Engineer: The target is a DNA-packaging protein from Eubacteriales, possibly just one domain of it: MIEQIKLSMRISHDKLDNDIDANINACLCDLSRVGVATAGKENDPLIVKSAEFYCKWQYNYDGSADRYERAYVALRDSLSLCGDYNAK

The starting minibinder has 78 residues: SLLTSLAILSSAADKVGSDDITNKAEDIIYRASKAFTRLARKEASGSIKEIKKEIKELKAELADLQAEFEKLEAELAN

Predicted structure:
């Protein structure tokens, strides 16, 4: 997961890896909070994309934090209503 | 699914460094996510028909973007 997130933000070094990992965990917690099933889905394309949007939001990627916040919230909410991703 | 196919395309575009294709895929993910949420919440019957039409159009945009990506891959392989 973290390698794809670093690639999406064009990061080629490891100096932010601990911070990125903390934000990935925060994203997974927020997904779980709204009922998205995340256990065993760390490689699921939509879970990974959610974490990419979340991190781009947190780090203001390309100066577009507002865009990525909206994208994250929209994707998160759609997953919470999708039966394949519903925790219950 | 449409969202899964878009996420796969976006990831592939990242690997070849295409910001143009990545940005387009991310915009379609946002619009599709909003449309699916509206559909799932069972908006008014007229709205449901319009939402389904919007989703069909987004699927066509994905197909076009996938074709654009295949052309880019062929060009980079030369």
């Amino acid at each position: 997961m973290i390698e794809q997130i670093k690639l999406s933000m064009r990061i080629s070094h490891d100096k932010l890896d601990n911070d990125i990992d903390a934000n990935i965990n925060a994203c997974l917690c927020d997904l779980s909070r709204v009922g998205v099933a995340t256990a065993g889905k760390e490689n699921d394309p939509l879970i990974v994309k959610s974490a990419e949007f979340y991190c781009k939001w947190q780090y203001n990627y390309d100066g577009s934090a507002d865009r990525y916040e909206r994208a994250y919230v929209a994707l998160r909410d759609s997953l919470s209503l999708c039966g394949d991703y519903n925790a219950k | 699914s449409l969202l899964t196919s878009l996420a796969i395309l976006s990831s592939a575009a990242d690997k070849v460094g295409s910001d143009d294709i990545t940005n387009k895929a991310e915009d379609i993910i946002y619009r599709a996510s909003k449309a699916f949420t509206r559909l799932a919440r069972k908006e008014a019957s007229g709205s449901i028909k319009e939402i389904k039409k919007e989703i069909k159009e987004l699927k066509a945009e994905l197909a076009d973007l996938q074709a654009e990506f295949e052309k880019l891959e062929a060009e980079l392989a030369n």

Where do they meet?

Analyst: On a mostly helical face of the target. Binder helix 1 lies against target L7, S8, P45 and L46. Helix 2 runs from the charged R10, K56 and R67, past F53 and A74, to L81, and both helices reach target K49. All structures and binding outcomes here come from computation, not measurement.

Engineer: Binder L3, in helix 1, rests against target L46. What does L3M do?

Analyst: Predicted binding is essentially unchanged, so the starting design remains the running best. Methionine also meets L46, suggesting that either greasy side chain serves, although binder K15 loses touch with target L7.

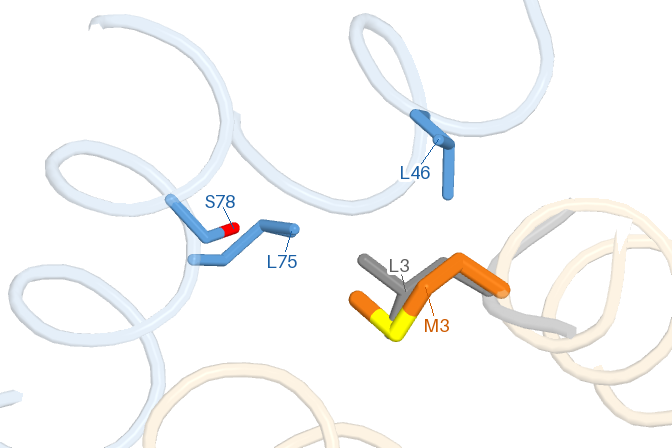
L3M near target L46, L75 and S78, with the old side chain gray, the new one orange and target residues blue. Each close-up shows one of several predicted models, with close polar atoms joined by dashes; the discussion ignores those that don't recur across predictions.

Engineer: What about A7L, I29P and T37A? A7 touches target P45 and K49, I29 touches K49 and F53, and T37 meets L81 and hydrogen-bonds to the S78 backbone.

Analyst: This variant is predicted to bind far worse, with no reliable placement on the target, and is dropped. Proline probably disrupts helix 2, and alanine cannot make threonine's hydrogen bond, but the replacements cannot be judged separately.

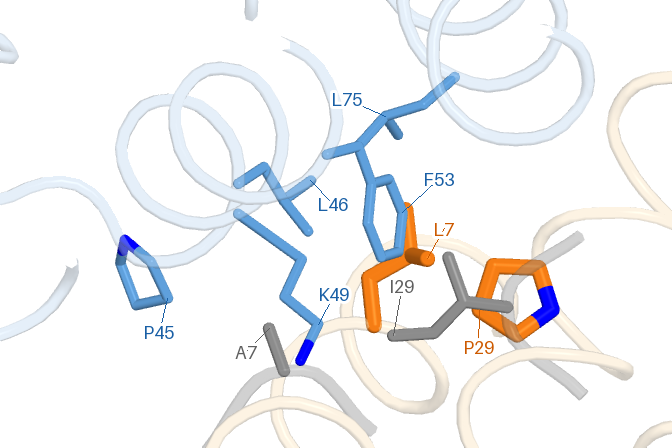
A7L and I29P near target P45, L46, K49 and F53.

Engineer: Binder D14 touches target L7 and S8 and forms a salt bridge with R10, close to the like-charged E52. And D14E?

Analyst: It makes no real difference to predicted binding and is not kept. The longer acid trades R10 for salt bridges with target K49 and K56 and hydrogen-bonds to Q4 and S8, while binder E26 and Y30 each lose a contact. Gains and losses may cancel.

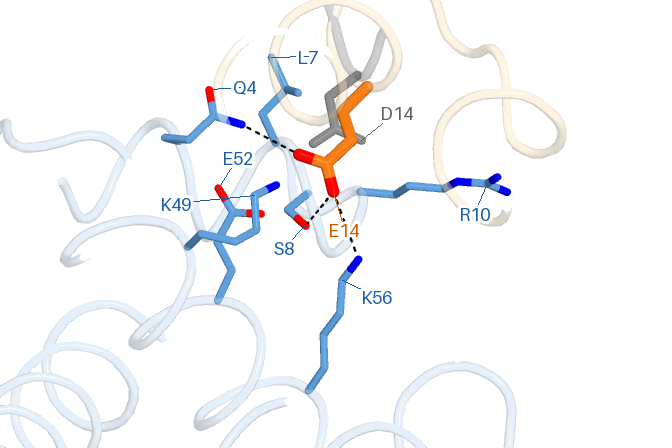
D14E among target R10, K49, E52 and K56.

Engineer: D27, in helix 2, only grazes target R67. How does D27K fare?

Analyst: Predicted binding holds level, and the running best stands. Lysine is just as peripheral, which may explain why reversing the charge matters so little. Binder N23 loses its backbone hydrogen bond with R67.

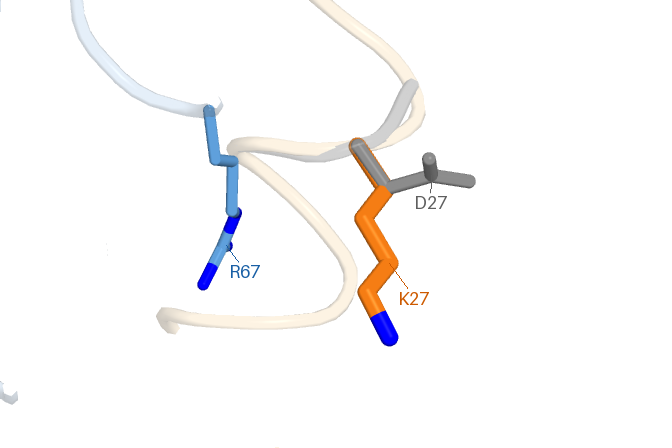
D27K beside target R67.

Engineer: Take L3V, S11E and E26Q. L3 meets target L46, and S11 hydrogen-bonds to Q4. E26 forms salt bridges with K56 and R67, hydrogen-bonds to Y68 and lies against F53.

Analyst: Together they are predicted to diminish binding sharply and are discarded. No dependable pose emerges. Neutral glutamine cannot form E26's salt bridges, a plausible cause, though the other replacements may contribute.

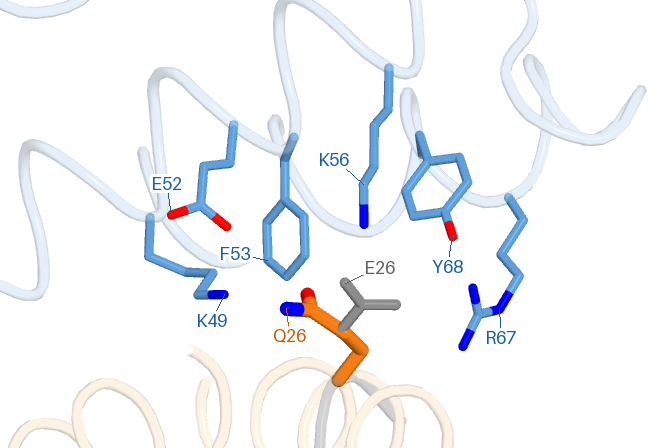
E26Q, overlaid on the earlier design's pose, with target K49, F53, K56, R67 and Y68.

Engineer: What of A12E with T22V? A12 has no lasting target contact, and T22 just brushes target R10.

Analyst: The pair is predicted to boost binding and gives a new running best. E12 stays off the interface, and V22 brushes target R10 and K56. Binder N23 gains a hydrogen bond to R67, E26 switches a salt bridge from R67 to K49, and A7 and K15 each lose a contact. The benefit may come indirectly from this resettling.

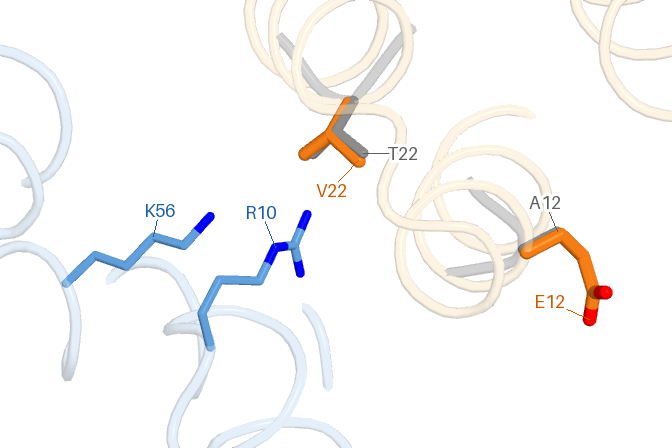
T22V and A12E, with target R10 and K56.

Engineer: F36 and R38 in helix 2 and S47 in helix 3 make no steady contact with the target. What happens with F36L, R38K and S47G?

Analyst: The variant is predicted to bind better, and all three carry forward. L36 just reaches target S78, while the others remain clear. These contacts do not explain the gain.

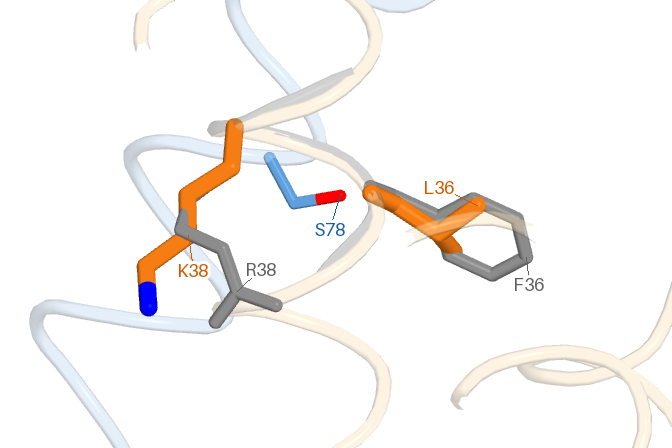
F36L and R38K, with target S78.

Engineer: Consider A7L, K15N and D27M. A7 sits against target P45, while K15 and D27 only skim L7 and R67, respectively.

Analyst: Binding is predicted to be much worse, so the running best stays. The binder has no trustworthy pose. A7L has now appeared in two such variants, hinting that leucine fits poorly beside P45, but it never appears alone.

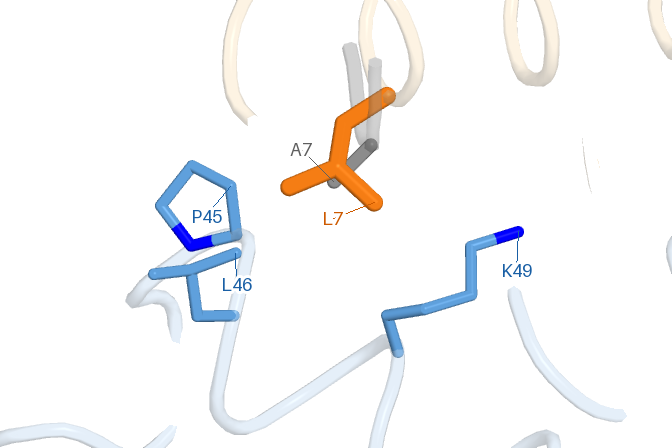
A7L near target P45, L46 and K49.

Engineer: And E26R, T37R and R41L? E26 now pairs with target K49 and K56, near E52, and still meets F53 and Y68. T37 hydrogen-bonds to the S78 backbone, and both T37 and R41 touch L81.

Analyst: They are predicted to diminish binding greatly, leaving no credible pose, and are rejected. Arginine at 26 would face two target lysines, so repulsion is likely. The changes beside L81 could also hurt.

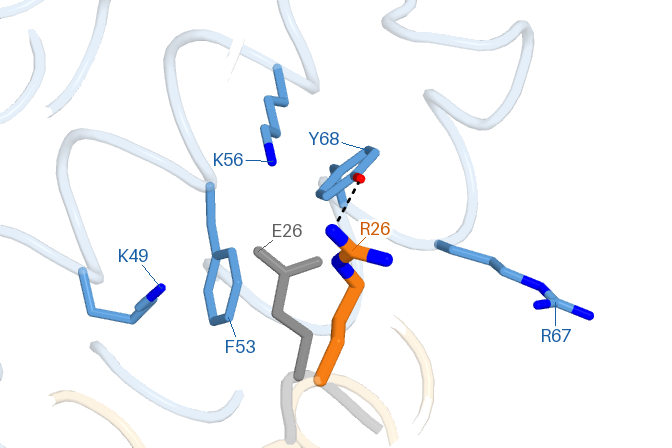
E26R among target K49, F53, K56, R67 and Y68.

Engineer: The binder's K52, in helix 3, makes no stable target contact. What does K52E do?

Analyst: This single replacement is predicted to boost binding and joins the running best. The glutamate also stays clear of the target, and binder Y30 loses contact with target A71. An effect on the binder's own fold or overall charge is possible, but the contacts give no explanation.

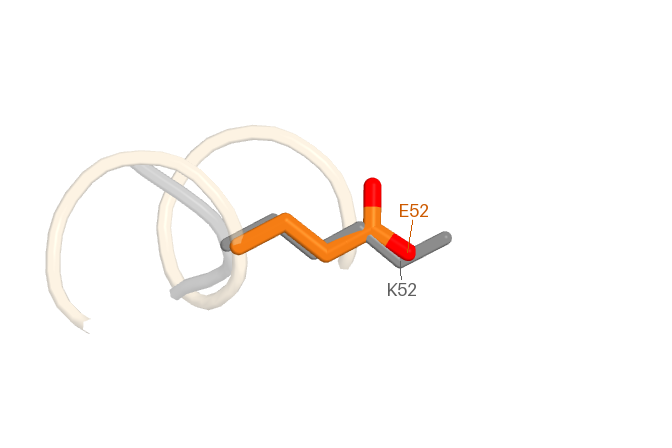
K52E on the binder, with no target residue close enough to draw.

Engineer: How about D14Q, G17N and Y30K? D14 meets target Q4, L7 and S8 and pairs with R10. G17, in a loop, grazes R10, and Y30 lies on R70 and A74.

Analyst: This combination is predicted to bind far worse and is set aside. Its placement is uncertain. It removes an acid from beside target R10, swaps an aromatic ring for a positive charge near R70, and may restrict the loop. Any of these could matter.

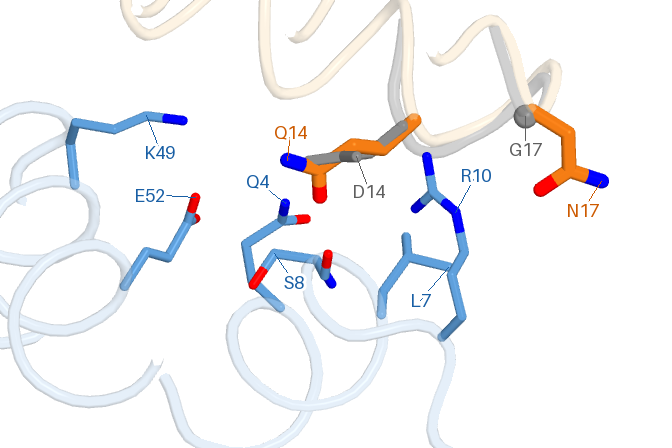
D14Q and G17N, overlaid on the earlier design's pose, with target L7, S8, R10 and E52.

Engineer: Binder I8 rests on target P45, while I48 in helix 3 has no steady target contact. What about I8K with I48S?

Analyst: The variant is predicted to bind better and becomes the running best. K8 still rests on P45, presumably through its hydrocarbon stem, and S48 stays off the interface. Binder S11 and D14 lose hydrogen bonds to target Q4, so those seem dispensable. The source of the gain is unclear.

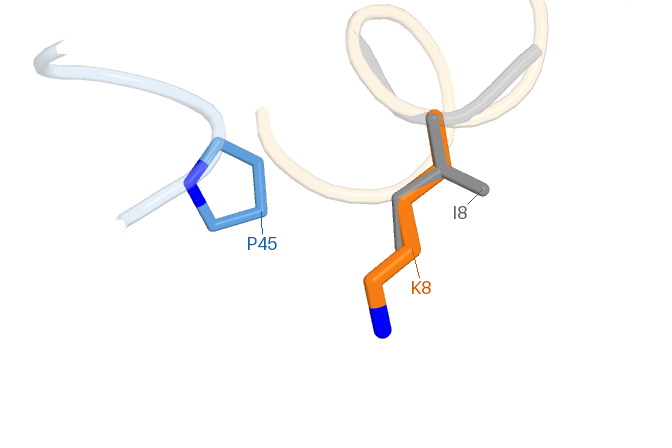
I8K beside target P45.

Engineer: Take L3I, T4K and D14E. L3 meets target L46, T4 now only skims P45, L46 and Y85, and D14 touches L7 and S8 and pairs with R10.

Analyst: They are predicted to diminish binding substantially and are not kept. Yet I3 retains L46, and K4 contacts P45 and L46, pairs with target D44 and hydrogen-bonds to Y85. E14 trades R10 for K49, binder E26 regains R67, and R41 leaves L81. D14E alone was neutral earlier, so the other replacements or the combination may be responsible. Extra contacts need not improve predicted binding.

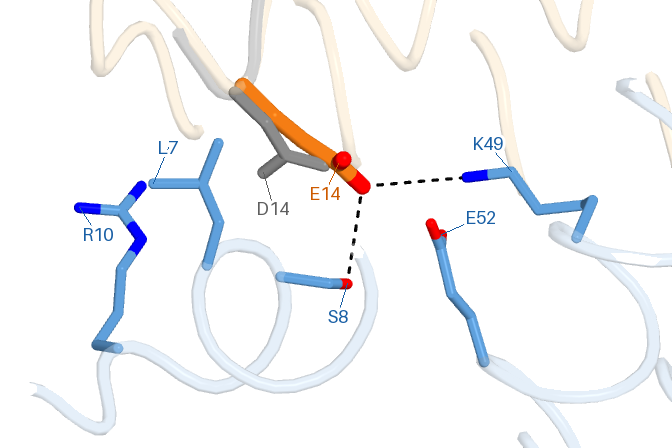
D14E among target S8, R10, K49 and E52.

Engineer: I51, in helix 3, has no lasting target contact. And I51V?

Analyst: Predicted binding stays about the same, as does the running best. Valine also stays clear of the target, and such a modest trim probably disturbs little.

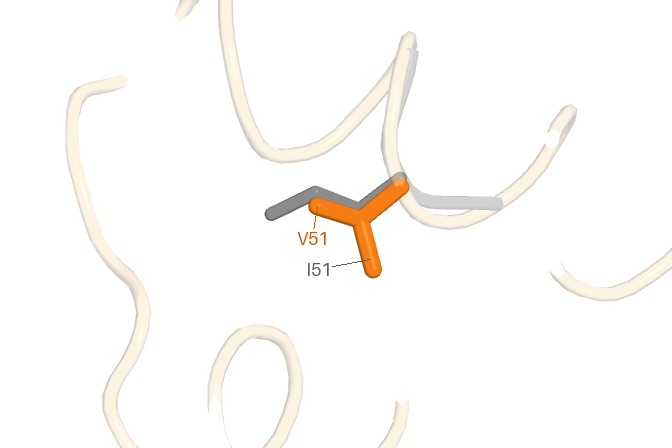
I51V on the binder, with no target residue close enough to draw.

Engineer: Binder A40 touches target L81. What does A40G do?

Analyst: It leaves predicted binding much as it was and is not adopted. Glycine loses the L81 contact, while binder S11 regains its hydrogen bond to target Q4. The methyl group apparently contributes little.

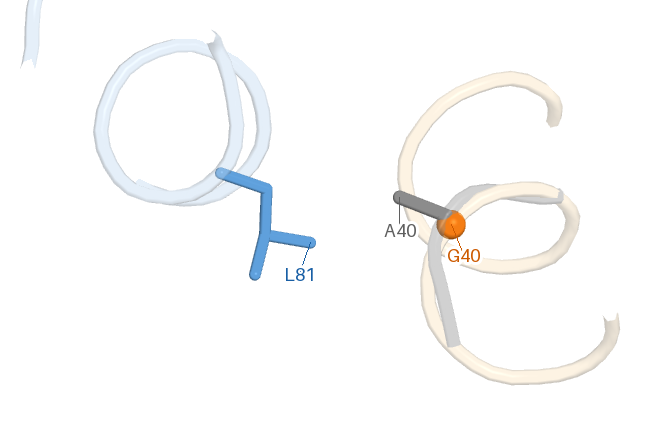
A40G beside target L81.

Engineer: What about A7Y, D27N and I29V? A7 touches target P45, D27 grazes R67, and I29 meets K49 and F53.

Analyst: The variant is predicted to bind worse and is dropped. Y7 contacts target P45, V48 and K49 and hydrogen-bonds to Q4, while N27 stays peripheral. V29 keeps only F53, and binder K8 leaves P45, although E26 gains contacts with K49 and R67. Tyrosine may nudge helix 1 aside, or valine may fill its space less well.

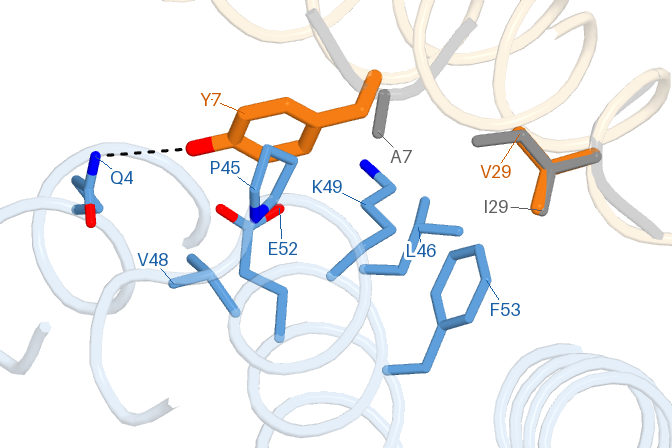
A7Y and I29V near target Q4, P45, V48, K49 and F53.

Engineer: Which design is best overall?

Analyst: The one carrying I8K, A12E, T22V, F36L, R38K, S47G, I48S and K52E. It is predicted to bind far better than the start, with a confidently modelled interface.

Its sequence is: SLLTSLAKLSSEADKVGSDDIVNKAEDIIYRASKALTKLARKEASGGSKEIEKEIKELKAELADLQAEFEKLEAELAN

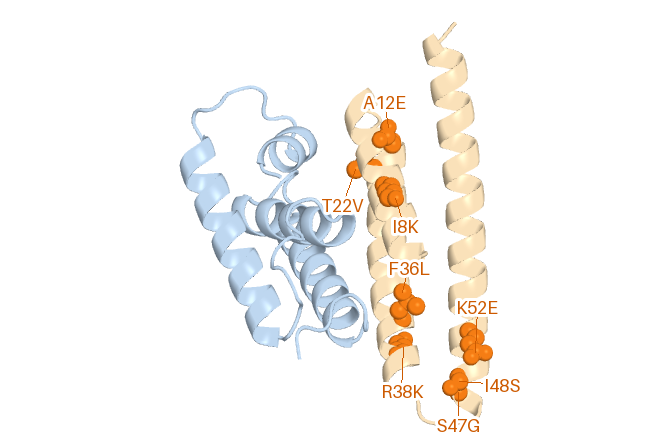
The whole final complex, with the target pale blue, the binder pale orange and side chains that differ from the start as orange spheres.

Engineer: So what does this target want from a binder?

Analyst: The predictions favor acids facing its basic residues: binder D14 and D19 at target R10, and E26 at K49 and K56. Binder S10 and N23 add hydrogen bonds to K49 and R67. Nonpolar contact comes from leucine or methionine at 3 on target L46, A7 and K8 on P45, I29 on F53, the Y30 ring along R70, A71 and A74, and T37 and R41 on L81.

The predicted gains come from keeping this core while changing its edges and positions off the interface. The predictions lean against removing the negative charge at 14 or 26, enlarging A7, putting proline in helix 2 or replacing Y30 with lysine, though each of these warnings rests on variants with several replacements.